Mutating a minibinder against UBC9

The target is the SUMO-conjugating enzyme UBC9.

Target sequence: MEERKSWRKDHPHGFVAKPMNMQDGTQNILSWECVVPGKEGTIWATARVPLTMTFTDDYPSKPPVCKFNLIPSTGKPLFHPNVYPSGKICLSLLDADKGWRPSLTIKQLLLGIQALLDDPNNSDPAQEEPYRIFANDRVRYERMVKAQVALLQG

Starting binder sequence: MPLSPALQQLVLDMLEESDSPAFAILVYERMRRRGGADPERKAAYWRRRWEEFKKMTPEEQEAEIARLAAE

Predicted complex (target, then binder):
Amino acid sequence: MEERKSWRKDHPHGFVAKPMNMQDGTQNILSWECVVPGKEGTIWATARVPLTMTFTDDYPSKPPVCKFNLIPSTGKPLFHPNVYPSGKICLSLLDADKGWRPSLTIKQLLLGIQALLDDPNNSDPAQEEPYRIFANDRVRYERMVKAQVALLQG
Amino acid sequence: MPLSPALQQLVLDMLEESDSPAFAILVYERMRRRGGADPERKAAYWRRRWEEFKKMTPEEQEAEIARLAAE
Repeated sequence: MEERKSWRKDHPHGFVAKPMNMQDGTQNILSWECVVPGKEGTIWATARVPLTMTFTDDYPSKPPVCKFNLIPSTGKPLFHPNVYPSGKICLSLLDADKGWRPSLTIKQLLLGIQALLDDPNNSDPAQEEPYRIFANDRVRYERMVKAQVALLQG
Repeated sequence: MPLSPALQQLVLDMLEESDSPAFAILVYERMRRRGGADPERKAAYWRRRWEEFKKMTPEEQEAEIARLAAE
């Protein structure tokens, strides 16, 4: 039987996903620190976007809650039409009523989040201002994203 | 409720061996709810279940996850 490769042994370049370390030196396997790199060839290309993935009591019937971290230098949520002010990510793979399946892997979720960065969904506004600017002024939108990417160079 | 070291290490091993965290997390949650009596016996039991799970087809694994989530 061929052995399956794990995320920790064979992961895409720039992605990070690991359980959080607790104060007593143990790991909290229900809360994960993740980083999603911006996709090459897009205006996000140099970004390293941190997020938290939290597995709740309803997992795996329901997806984990994924939130982009607030931008450290500004304290503001990620500027993106499909990200709530809390940082929560609005994506069909993360919605029990849409594309979520209990068998989805962490790799698949993070790749879907990476794809969302440069492909906002106009049907699911989660932040009013980014949504409005994306819909009405693409030049300004791209300028604001590029300025934000400069803040996400970890 | 923290697990015994034996059960916690088993769960970490399962996460290291698979891209899908579902089985490991369901085992973790189940053991937290049921308490920590006889942790070495429980670790041996769930190690056997894990080795069997890894041999299943993806379709069988999905069904097994559903059964475990319902228990």

All structures and binding effects described here were predicted, and none was measured.

With Ile25→Val/Tyr28→Leu, the binder was predicted to grip the target far worse than the starting design, which remained the reference (the best design so far, on which each new one was built). In the binder's second helix, Ile25 had rested against target Phe55 and Tyr59, and Tyr28 against target Ile29 and Leu30. The mutant could not be placed reliably. Smaller side chains probably covered this hydrophobic surface less well, though neither mutation could be blamed alone.

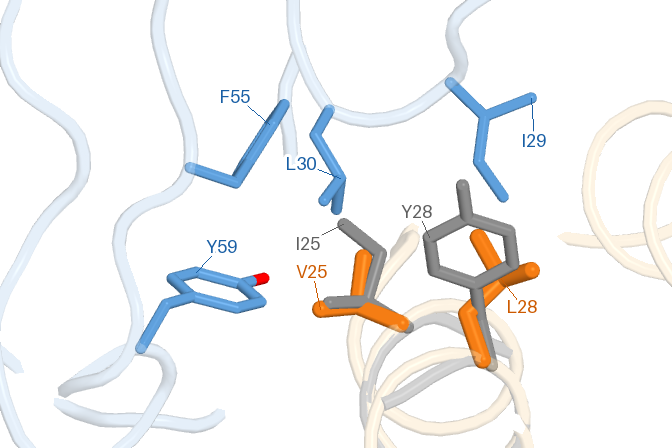
Ile25→Val/Tyr28→Leu near target Ile29, Leu30, Phe55 and Tyr59, with old side chains gray, new ones orange and target residues blue. Here and below, any dashes link polar atoms that lie close in one sampled model; a bond that most other predictions lack is treated as absent in the text.

Predicted affinity for Glu29→Arg was improved. Binder Glu29, also in the second helix, had held a negative charge close to target Asp57. Arginine instead lay against target Leu30 and Asp57 and hydrogen-bonded to the backbone of Thr56 and Tyr59. It likely helped by both removing repulsion and supplying donors for backbone carbonyls. This design became the reference.

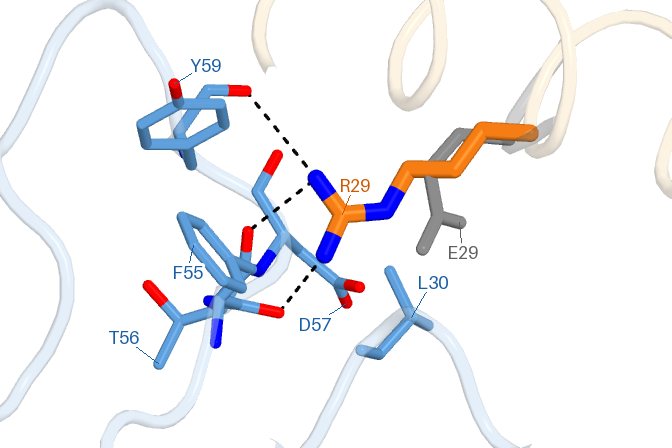
Glu29→Arg with target Leu30, Thr56, Asp57 and Tyr59.

For Ser18→Asn/Ser20→Val, the computed result was a gain in binding over the reference. Both sat in the loop after the binder's first helix, where position 18 made no lasting contact before or after. Ser20 had only grazed target Ser103, Leu104 and Thr105, whereas valine settled against Ser103. Binder Glu62 gained contact with target Arg101 and Pro102, and binder Ile65 with Pro102, while binder Val11 and Arg29 lost their packing against target Ile29 and Asp57, respectively. The altered loop may have seated the fourth helix better. Both mutations were carried forward.

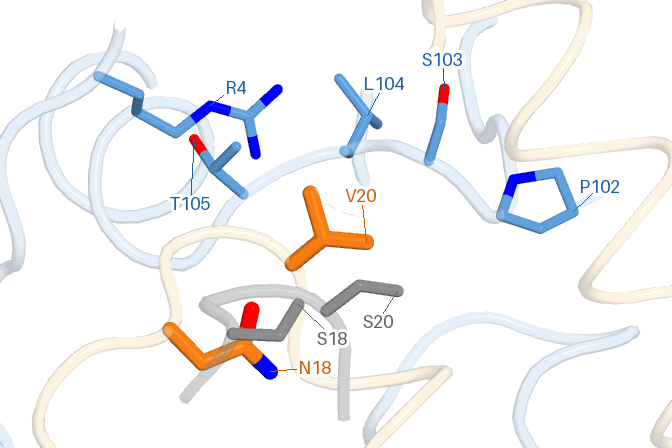
Ser18→Asn/Ser20→Val with target Ser103, Leu104 and Thr105.

With Pro21→Val/Lys54→Val in the binder, modelled binding worsened, and the pair was dropped. Valine at 21 kept proline's contacts with target Phe55 and Ile106 but lost Thr105, while binder position 54 stayed off the interface. Contacts gained elsewhere, with target Arg4, Ser6 and Ile29, did not compensate. Proline's rigid ring may have suited the start of the second helix, although that mutation was not tested alone.

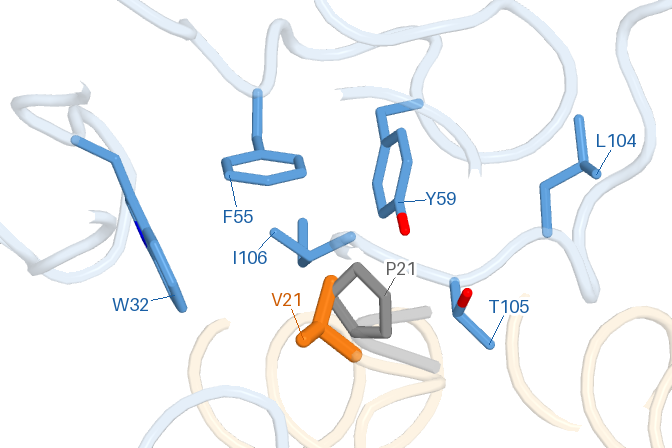
Pro21→Val with target Phe55, Thr105 and Ile106.

With Arg29→Pro, the binder was expected to hold the target less tightly. Arginine's hydrogen bonds to the backbone of target Phe55, Thr56 and Tyr59 disappeared, the binder shifted, and its Tyr28 left target Leu30. Proline cannot donate such bonds and tends to distort a helix from within, so both effects plausibly contributed. Arg29 was retained.

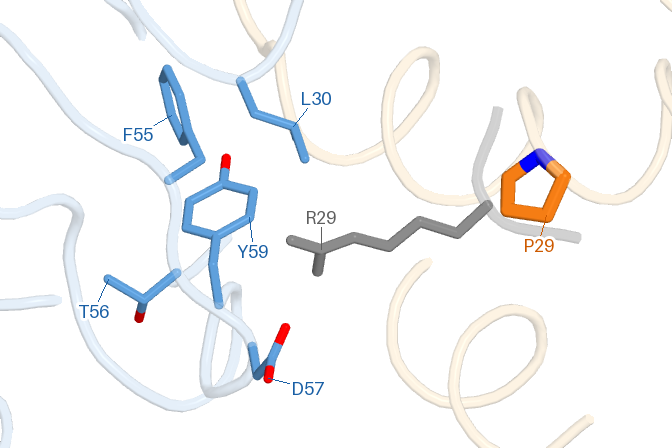
Arg29→Pro with target Phe55, Thr56 and Tyr59.

Computed affinity for Met31→Leu/Glu62→Asp was improved. Binder position 31 had no stable contact in either form. In the fourth helix, Asp62 preserved glutamate's salt bridge to target Arg101 and hydrogen bond to Ser103, and traded its packing for a bond to the Ser103 backbone. Binder Pro58 and Ile65 also engaged that serine, although binder Tyr28 lost target Leu30 and binder Arg29 lost its bond to target Phe55. The shorter acid may have drawn the helix closer, but Leu31 could also have contributed. Both entered the reference.

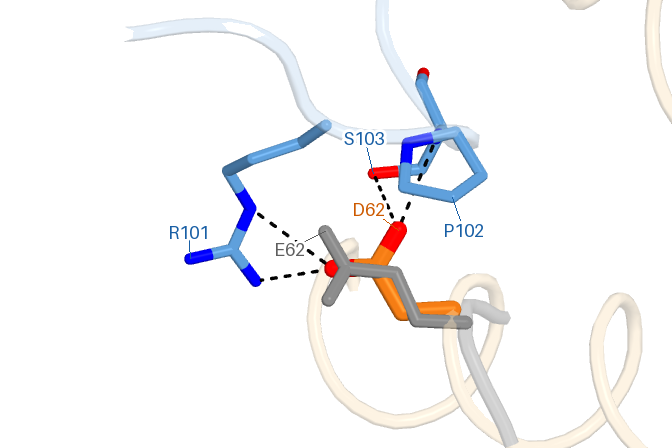
Glu62→Asp with target Arg101, Pro102 and Ser103.

For Lys55→Ala, predicted binding was on a par with the reference. Neither side chain at this position in the binder's third helix engaged the target, which probably explains the indifference. The mutation was not kept.

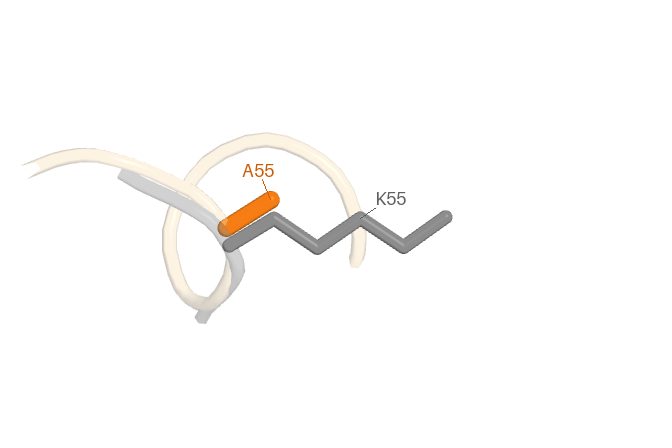
Lys55→Ala, with no target residue near enough to draw.

With Glu16→Asp in the binder, modelled binding held steady. This first-helix residue lost a backbone hydrogen bond to target Trp7, but the shorter acid still lay against target Arg8 and formed a salt bridge with it. The reference kept Glu16.

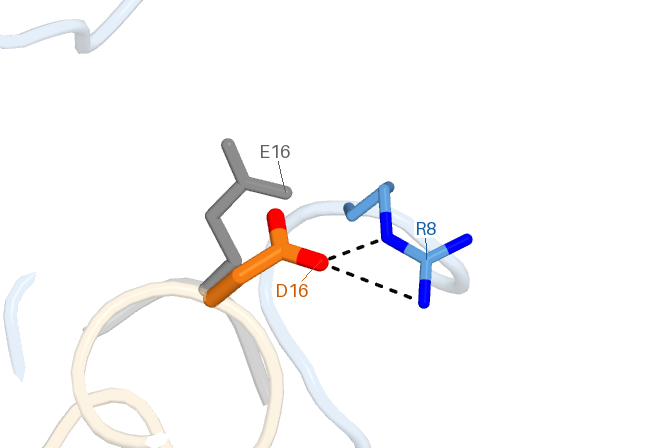
Glu16→Asp with target Arg8.

With Leu15→Ile/Pro21→Arg/Ala22→Leu/Asp62→Leu, the predicted grip was far weaker, and the design was discarded. No dependable bound arrangement emerged, leaving only the old contacts as clues. Binder Leu15 had met target Ile29 and Trp32, binder Pro21 target Phe55 and Ile106, and binder Ala22 target Tyr59 and Pro60. Branching, charge and bulk may have fitted these nonpolar sites poorly, and leucine at 62 could not reproduce the polar bonds to target Arg101 and Ser103. The four effects could not be separated.

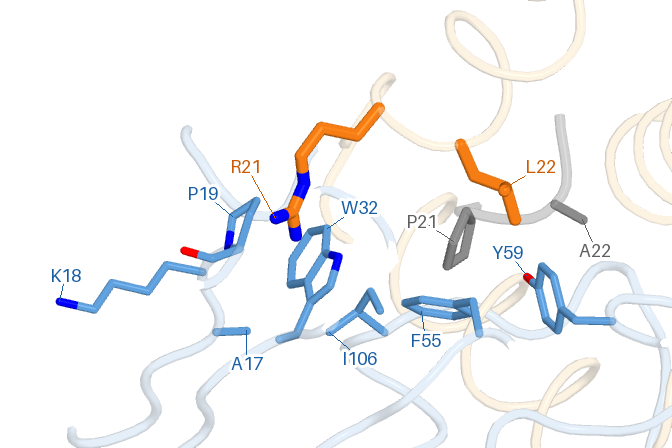
Pro21→Arg/Ala22→Leu overlaid on the earlier design's pose, with target Trp32, Phe55, Tyr59 and Ile106.

Expected affinity for Glu52→Arg/Lys55→Ala was essentially unaltered. One charge was reversed and another removed, but neither third-helix position had a persistent target contact before or after. The reference stayed as it was.

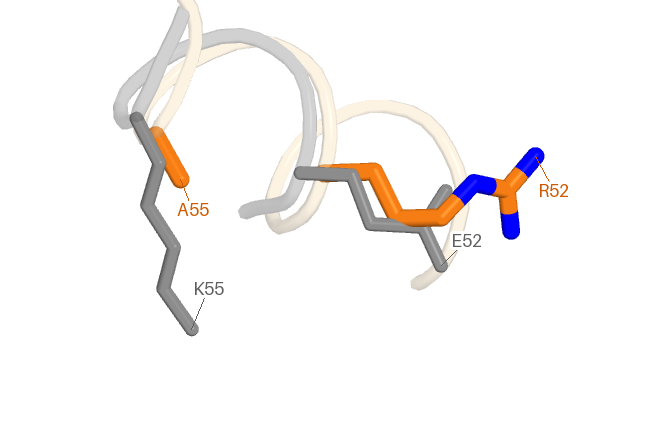
Glu52→Arg/Lys55→Ala, with no target residue within drawing range.

For Leu12→Met/Leu15→His, the computed result was a loss of binding relative to the reference. Position 12 in the binder's first helix only brushed the target with either residue. His15 kept leucine's contacts with target Ile29 and Trp32 and also reached Lys18 and Pro19. A polar ring probably suited this hydrophobic patch less well despite touching more of it, though Met12 may have shared the blame. Neither was kept.

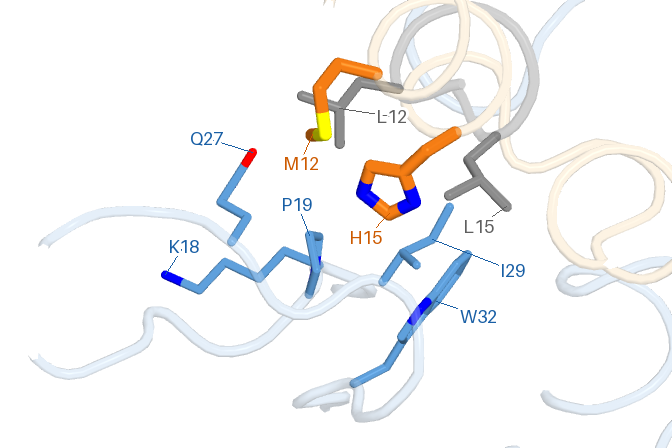
Leu12→Met/Leu15→His with target Lys18, Pro19, Gln27, Ile29 and Trp32.

With Ala6→Leu/Glu16→Asp in the binder, predicted binding stayed level. Position 6 in the first helix remained off the interface. Asp16 this time held none of glutamate's contacts with target Trp7 and Arg8, suggesting that the salt bridge contributed little. The pair was not adopted.

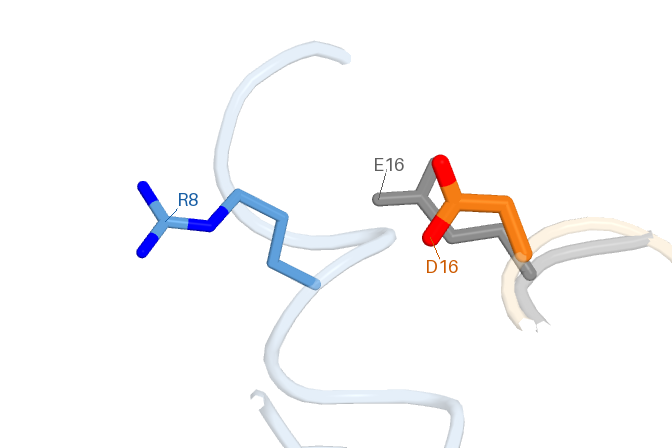
Glu16→Asp beside target Arg8.

With Glu16→Asp/Lys55→Ala, the binder was modelled as gripping about equally well. Here Asp16 kept the contacts with target Trp7 and Arg8 and added hydrogen bonds to Ser6 and the Arg8 backbone, while binder position 55 remained uninvolved. The extra bonds brought no evident benefit, perhaps because they merely replaced bonds to water. The reference was unchanged.

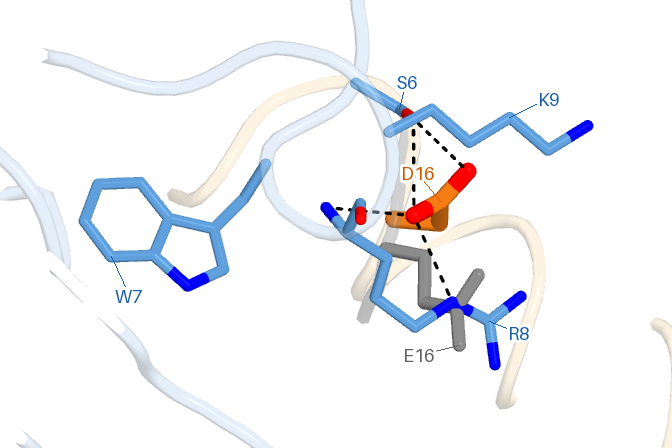
Glu16→Asp with target Ser6, Trp7, Arg8 and Lys9.

Predicted affinity for Met1→Arg/Glu16→Asp/Arg30→Ala/Trp50→Phe was improved, and all four mutations were carried forward. Binder positions 1, 30 and 50 had no lasting target contact before or after, and Asp16 kept the salt bridge to target Arg8 while losing the bond to Trp7. Elsewhere, binder Asp19 gained contact with target Ile106, binder Tyr28 regained target Leu30, and binder Arg29 recovered its bond to target Phe55. The mutated residues' own contacts did not explain the gain, which may have come from a subtle adjustment of the fold.

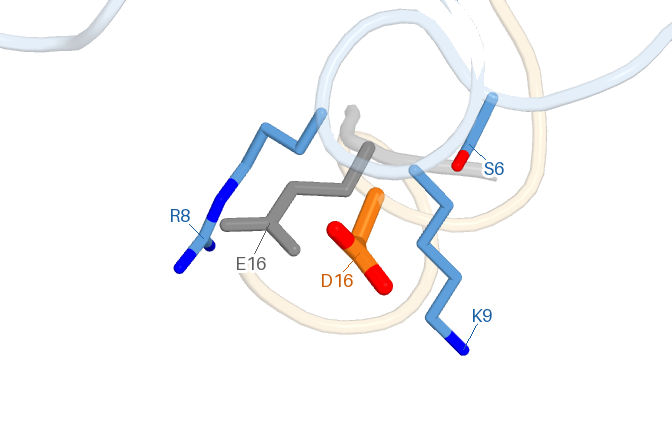
Glu16→Asp with target Ser6, Arg8 and Lys9.

For Gln8→Glu, computed binding roughly matched the new reference. In the binder's first helix, Gln8 had only skimmed target Gln27 and Ile29, so little was apparently lost when glutamate made no stable contact. The mutation was left out.

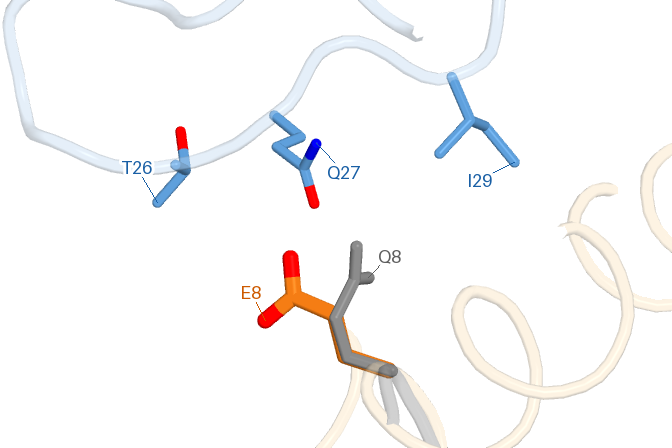
Gln8→Glu with target Thr26, Gln27 and Ile29.

With Gln8→Glu/Gly36→Ala in the binder, expected binding was steady. Glu8 again gave up the marginal contacts with target Gln27 and Ile29, and binder loop position 36 engaged the target in neither form. Neither mutation was retained.

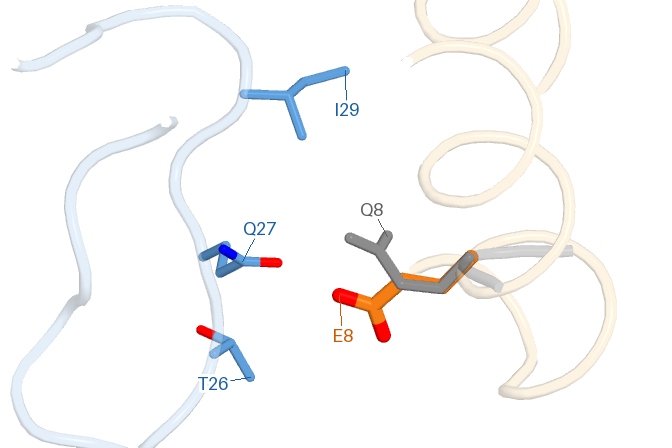
Gln8→Glu beside target Thr26, Gln27 and Ile29.

The best design overall carried Met1→Arg/Glu16→Asp/Ser18→Asn/Ser20→Val/Glu29→Arg/Arg30→Ala/Met31→Leu/Trp50→Phe/Glu62→Asp. It was predicted to bind far better than the starting design, with a confidently modelled interface.

Final binder sequence: RPLSPALQQLVLDMLDENDVPAFAILVYRALRRRGGADPERKAAYWRRRFEEFKKMTPEEQDAEIARLAAE

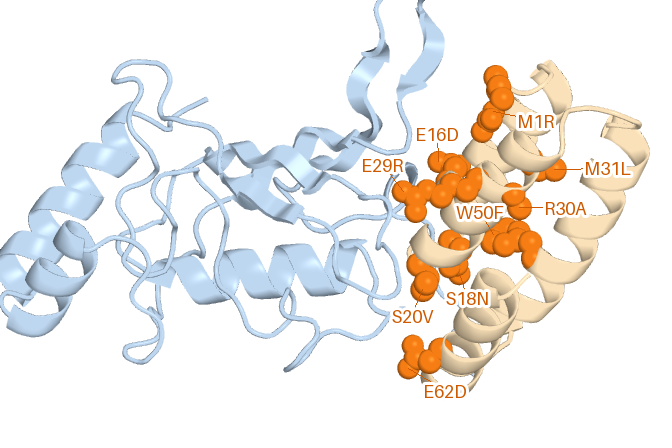
The whole final complex, with the target pale blue, the binder pale orange and side chains that differ from the start as orange spheres.

Against UBC9, the predictions favored a nonpolar core of binder Leu15, Pro21, Ala22, Ile25, Leu26 and Tyr28, covering target Ile29, Leu30, Trp32, Phe55, Tyr59, Pro60 and Ile106. Every design that altered this core fared worse, although each carried several mutations. Around it, they favored arginine at binder position 29 to donate hydrogen bonds to the target backbone, the only gain traced to a single mutation. Binder Val20 against target Ser103 and a short acid at binder position 62 facing target Arg101 and Ser103 were also favored, each alongside a second mutation. Binder Asp19, never varied, anchored the loop to target Thr105, Ile106 and Lys107.

Either acid served at binder position 16, and the mutations at 6, 8, 36, 52 and 55 made little computed difference. The predictions argued against an acid or a proline at binder position 29, beside target Asp57, and against shrinking, crowding or adding polarity to the nonpolar core.